Nanobody mutations at the interface with TeaD

The target is TeaD, a TRAP-T-associated universal stress protein from Burkholderiales.

Target sequence: MYKKILVPLDASQTAQAAAEHAIALARECHAALRFLNVLDFSALVGVVPSIVQVTHGDARLLLDDWVGRATQWGLDASSVIAETGPEQPNVADAVVGAATDWGADLIAIGSHGRSGVRHLVLGSVAEAVARASSVPVLIVHP

Starting nanobody, numbered sequentially along the chain: QVQLQESGGGLVQAGGSLRLSCAASGSDFIPNFMGWYRQAPGKQREFVAISGLYAELYAGSVKGRFTISRDNAKNTVYLQMNSLEPEDTAVYYCNVPVDGKEYWGQGTQVTVSA

All structures and binding outcomes here come from computation rather than experiment.

Variant 1. The likely effect of F33Y, G52L and G100R is that binding gets much weaker than in the starting design. Originally, binder F33 in CDR1 rests on target I51, V54 and T55. Binder G52 in CDR2 just grazes target V54 and D58, as G100 in CDR3 does target A43, L44 and V45. All three mutations add bulk near the target, so crowding is plausible, but the variant has no reliable pose to show where.

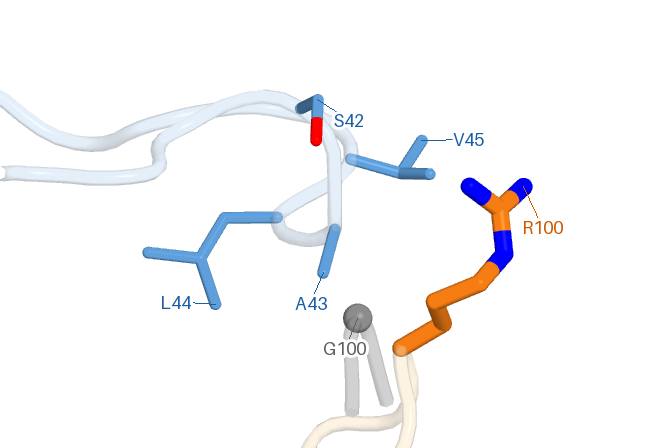
G100R overlaid on the earlier pose near target A43, L44 and V45, with the old side chain gray, the new one orange and target residues blue. Throughout, dashed lines are the polar contacts of just the one model drawn; the discussion ignores those that don't recur across predictions.

Variant 2. When introduced into this binder, F33L, Y54P and P97G are predicted to impair binding severely. Binder Y54 in CDR2 lies against target A11, D58, L61 and L62 and hydrogen-bonds to D58 through its backbone. Proline has neither the ring's reach nor a backbone NH. The other mutations shrink binder F33 and P97 in CDR3, which both touch target I51. No dependable pose emerges, and any of these losses could be responsible.

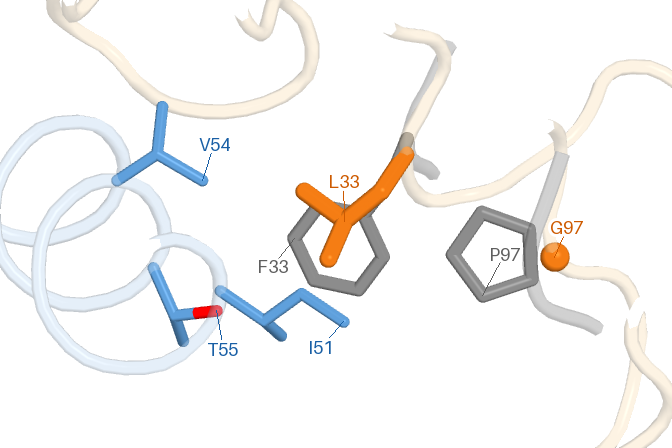
F33L and P97G overlaid on the earlier pose, beside target I51, V54 and T55.

Variant 3. The F33W, Y54N variant's predicted affinity is far lower than that of the starting design. Tryptophan may be too large for the space against target I51, V54 and T55, while the short, polar asparagine seems a poor cover for target L61 and L62. The model cannot place the binder with confidence, and the two effects are inseparable.

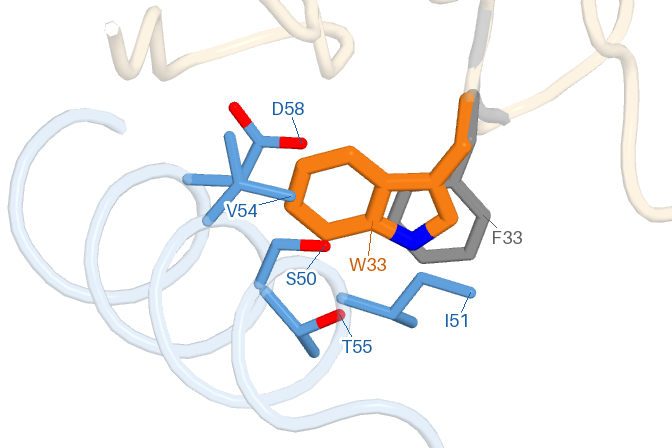
F33W overlaid on the earlier pose, with target S50, I51, V54, T55 and D58.

Variant 4. The D28P change is predicted to hurt binding badly, leaving no trustworthy pose. Binder D28 in CDR1 has no stable contact with the target, so contacts do not explain this. Proline restricts the backbone and might reshape the loop that carries binder N32, which hydrogen-bonds to target R114.

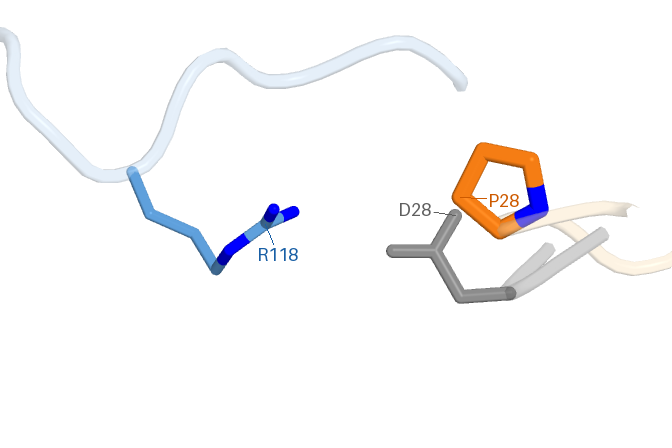
D28P overlaid on the earlier pose, near target R118.

Variant 5. Y54Q and E102Q together are expected to weaken the complex greatly, and the binder's position becomes uncertain. Binder E102 in CDR3 makes no lasting contact, whereas Y54 covers target A11, D58, L61 and L62. Putting a flexible amide on that largely nonpolar patch is the likelier cause, though neither mutation is tested alone.

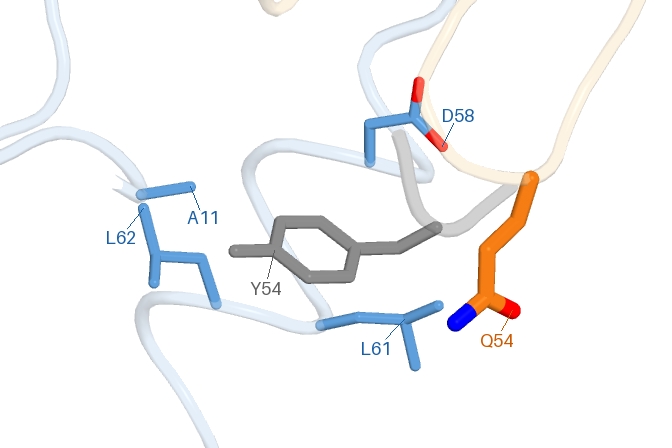
Y54Q with target A11, D58, L61 and L62.

Variant 6. In this binder, I30P, F33V and A55L boost predicted binding, and the variant becomes the best design so far. Binder position 30 in CDR1 only brushes target R114, before and after. Binder V33 keeps the contact with target V54 but gives up I51 and T55. In CDR2, binder L55 packs against target G57 and L61 instead of G57 and D58, keeping its backbone hydrogen bond to D58. Contact with target S50 passes from binder L57 to I50. Proline may stiffen CDR1 and valine may let the target helix sit more comfortably, but no single mutation can take the credit.

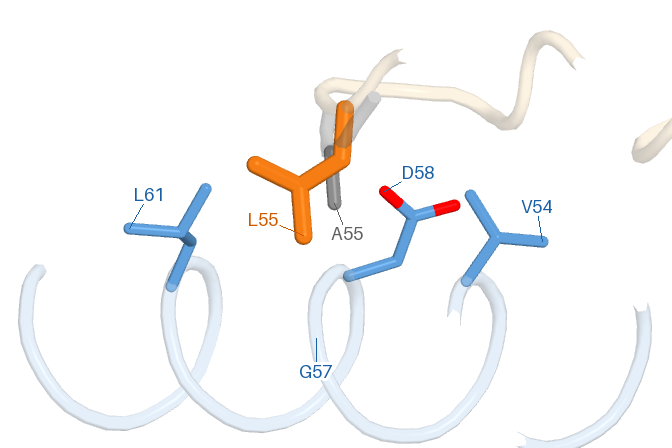
A55L with target V54, G57, D58 and L61.

Variant 7. The likely effect of I50L, L53M and Y54E is that binding gets much weaker than in the best design so far. All three lie in CDR2, where binder I50 packs against target S50, I51 and V54, and the backbones of binder L53 and Y54 hydrogen-bond to target D58. Glutamate would put a negative charge beside that aspartate, and leucine changes the shape presented to the helix. With no credible pose, both explanations remain inferences.

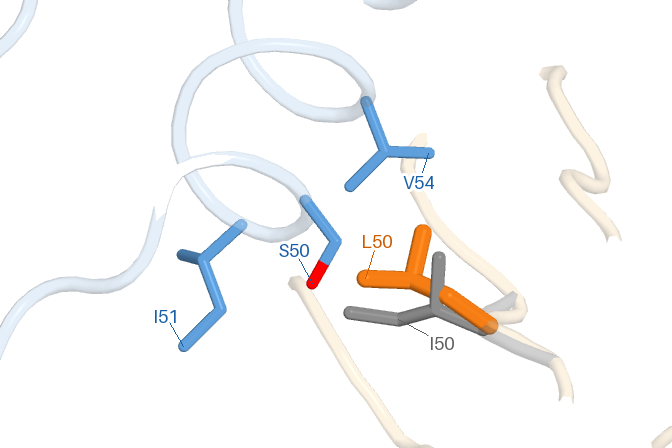
I50L overlaid on the earlier pose, against target S50, I51 and V54.

Variant 8. When introduced into this binder, Y54M and E102W are predicted to impair binding sharply, with no well-defined pose. Methionine is nonpolar but lacks the flat, rigid ring that binder Y54 lays against target D58. Binder E102 only skims target V45, G46, V47 and I51, and tryptophan could be too bulky there. Either mutation may account for the loss.

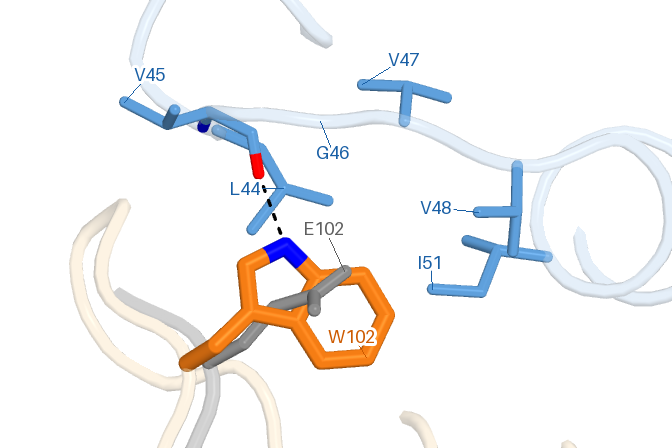
E102W beside target residues L44 to V48 and I51.

Variant 9. The F29S, L55A variant's predicted affinity is higher than that of the best design so far, which it replaces. Binder F29 in CDR1 has only glancing contact with target R114 and S115, and serine has no steady contact. Restoring binder A55 trades packing on target L61 for packing on D58, keeps the backbone hydrogen bond, and coincides with binder Y54 regaining target A11. A small side chain at 55 may help CDR2 settle onto the helix, although F29S could also contribute.

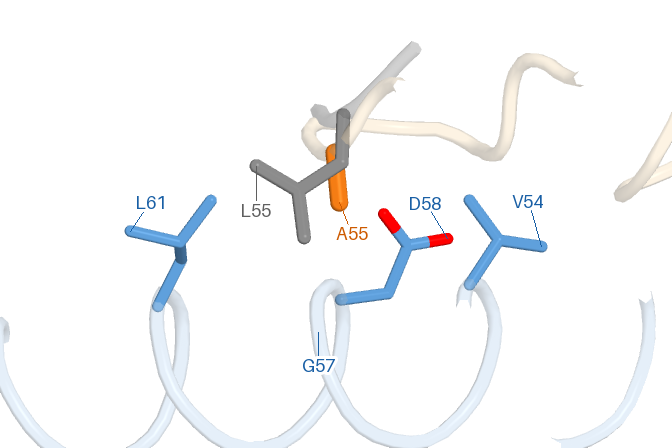
L55A with target V54, G57, D58 and L61.

Variant 10. The paired I50A and S51D changes are predicted to hurt binding greatly. Alanine removes most of the binder side chain that covers target S50, I51 and V54. Binder S51 in CDR2 hardly reaches target V54, and aspartate would bring a charge near that nonpolar residue. Both look unfavorable, but the variant yields no reliable pose.

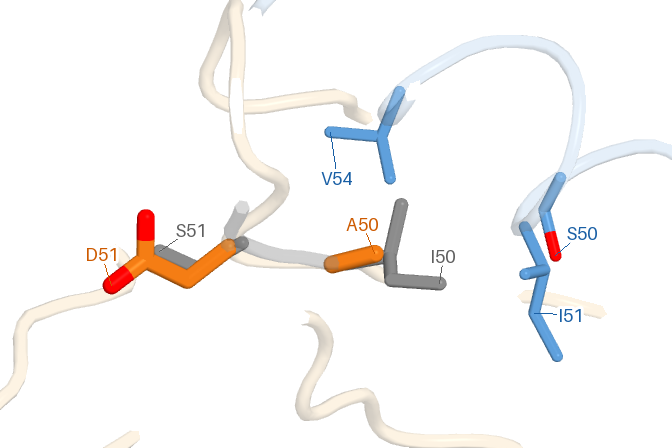
I50A and S51D overlaid on the earlier pose, by target S50, I51 and V54.

Variant 11. P30I, Y54I and L57N are expected to weaken the complex severely, leaving its geometry unresolved. P30I undoes the CDR1 proline, which has little contact with the target. Y54I removes the binder's ring from target A11, D58 and L61, and L57N makes polar a CDR2 residue that rests on target Q53 and V54. Lost nonpolar packing is a reasonable guess at the cause.

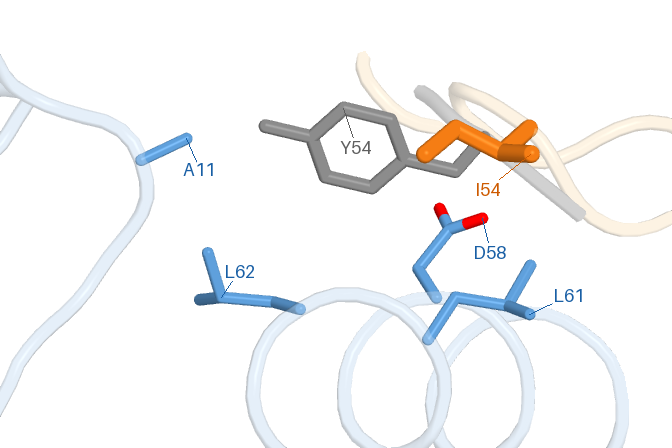
Y54I with target A11, D58, L61 and L62.

Variant 12. In this binder, Y54L and E102D reduce predicted binding. Binder L54 keeps the backbone hydrogen bond to target D58 and packs against D58, L61 and L62, but misses A11, which tyrosine reaches. Binder D102 loses glutamate's faint contact with target V48 and I51, while binder L57 picks up target S50. Leucine seems a partial substitute for the ring, though E102D may share in the loss.

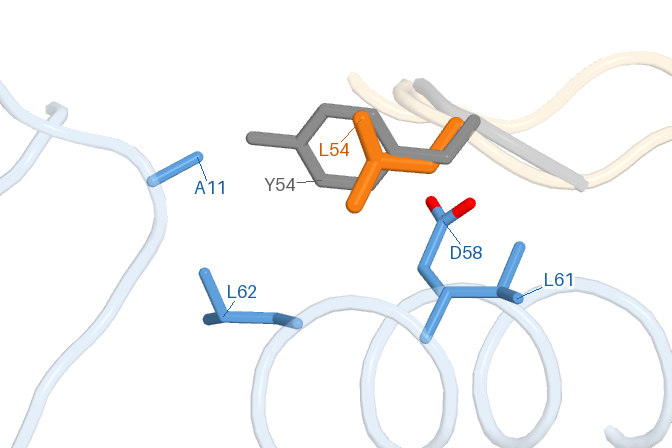
Y54L with target A11, D58, L61 and L62.

Variant 13. The likely effect of A55L and P97Y is that binding gets weaker. Binder Y97 keeps proline's contact with target I51, adds L44 and hydrogen-bonds to the backbone of target D40. Binder L55 again packs against target L61 instead of D58, and the backbone of binder P30 gains a hydrogen bond to target R114. However, binder N32 loses its bond to R114 and binder Y54 loses target A11. The larger side chains may shift the binder enough to outweigh their new contacts.

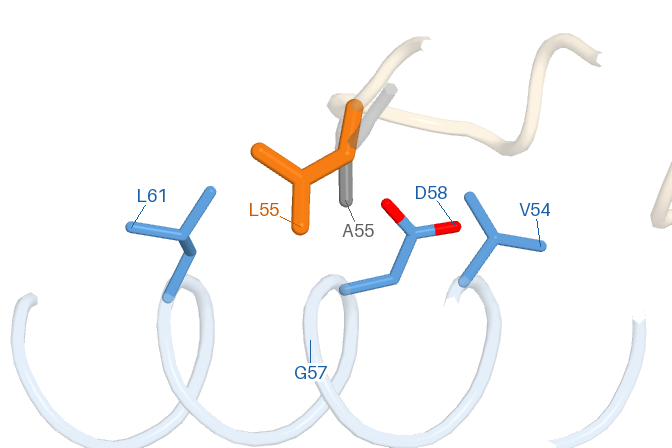
A55L alongside target V54, G57, D58 and L61.

Variant 14. When introduced into this binder, V33A and G52Y are predicted to impair binding heavily, and no convincing pose remains. Alanine trims the binder side chain that touches target V54. Tyrosine adds a large ring where binder G52 lies close to target V54 and D58. As with G52L, there may be no room, but both substitutions come with other mutations.

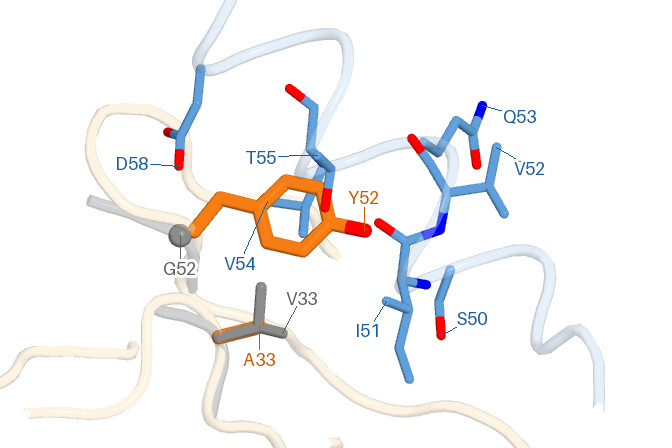
G52Y and V33A overlaid on the earlier pose, with target residues S50 to T55 and D58.

Variant 15. The G100Y variant's predicted affinity is about the same as that of the best design so far, so the mutation is not kept. Binder G100 lightly touches target A43, L44 and V45. Tyrosine packs against A43, and binder L57 gains target S50. This position evidently has room for a ring, but the extra packing appears to add little.

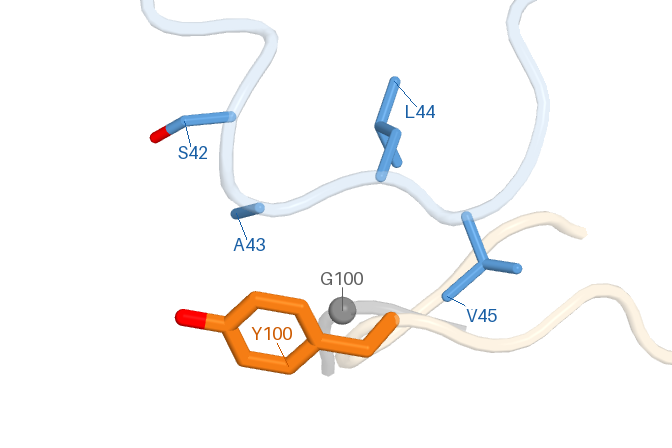
G100Y with target S42, A43, L44 and V45.

Variant 16. The combined S51A and L53P changes are predicted to hurt binding badly. Binder S51 makes only marginal contact with target V54, whereas binder L53 packs against target R114 and hydrogen-bonds to D58 through its backbone. Proline cannot donate a backbone hydrogen bond and may distort CDR2. That makes it the likelier cause, though there is no dependable pose to confirm it.

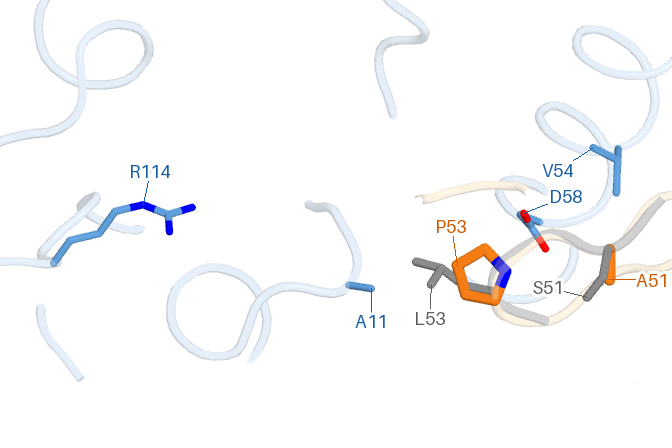
L53P and S51A overlaid on the earlier pose, with target A11, V54, D58 and R114.

Variant 17. N32D, L53S and P97L are expected to weaken the complex greatly. Binder D32 loses asparagine's hydrogen bond to target R114, despite carrying the opposite charge to arginine. Binder S53 keeps the backbone bond to target D58 but no longer packs against R114. Binder L97 touches target I51, as proline does. Losing both R114 contacts may explain the result, as may a less rigid CDR3.

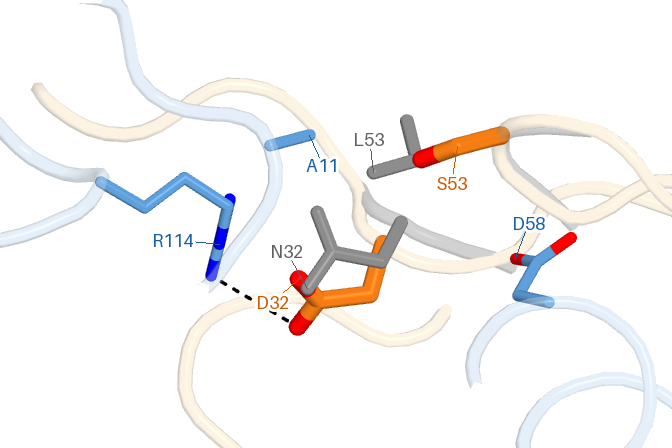
L53S and N32D with target A11, D58 and R114.

Variant 18. In this binder, E102V boosts predicted binding and is kept. Binder E102 merely grazes target V48 and I51. Valine packs against target L44, G46 and I51 and forms a backbone-to-backbone hydrogen bond with target V45, while binder P97 gains target L44. As the only mutation, it accounts for the gain. A compact, nonpolar side chain that favors an extended backbone probably suits this hydrophobic loop better than a charged one.

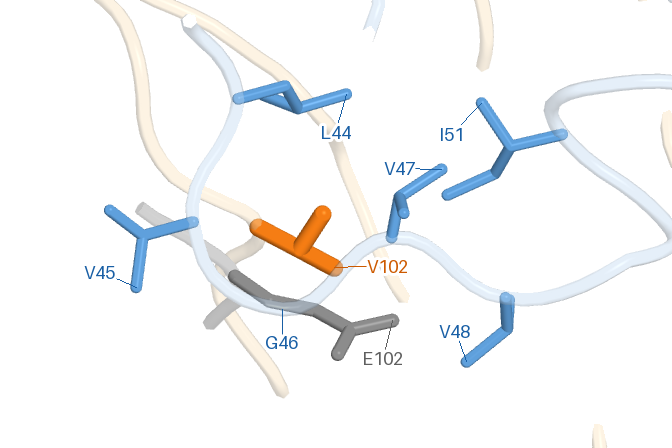
E102V with target residues L44 to V48 and I51.

Variant 18 is the best design overall. It carries F29S, I30P, F33V and E102V, and is predicted to bind far better than the starting design, with a confidently modelled interface.

Final sequence: QVQLQESGGGLVQAGGSLRLSCAASGSDSPPNVMGWYRQAPGKQREFVAISGLYAELYAGSVKGRFTISRDNAKNTVYLQMNSLEPEDTAVYYCNVPVDGKVYWGQGTQVTVSA

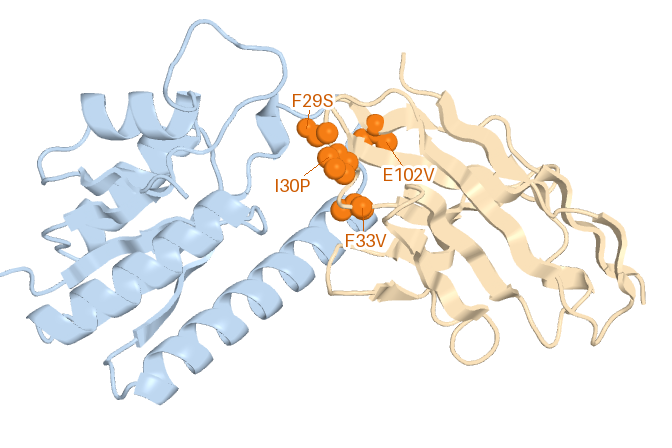
The whole final complex, with the target pale blue, the binder pale orange and side chains that differ from the start as orange spheres.

Against TeaD, the predictions favor a largely nonpolar surface anchored by backbone hydrogen bonds. The backbones of binder L53, Y54 and A55 all bond to target D58. Tyrosine is preferred at binder 54, where it spans target A11, D58, L61 and L62, with a small alanine next to it and glycine at 52. Binder V33, I50 and L57 supply aliphatic packing around target V54, while framework F47 and Y37 meet target S50 through packing and a hydrogen bond, respectively. At the target's L44 to G46 loop, the predictions favor proline at binder 97 and valine at 102, with the backbones of binder G100 and V102 bonding to target V45.

The predictions argue against proline at binder 28, and against replacing Y54, enlarging G52, shrinking I50, or putting charge or proline into the CDR2 positions facing the helix. Those CDR2 cautions are less certain, because each rests on variants with several mutations. Extra bulk that merely adds a contact, as with G100Y, brings no predicted benefit.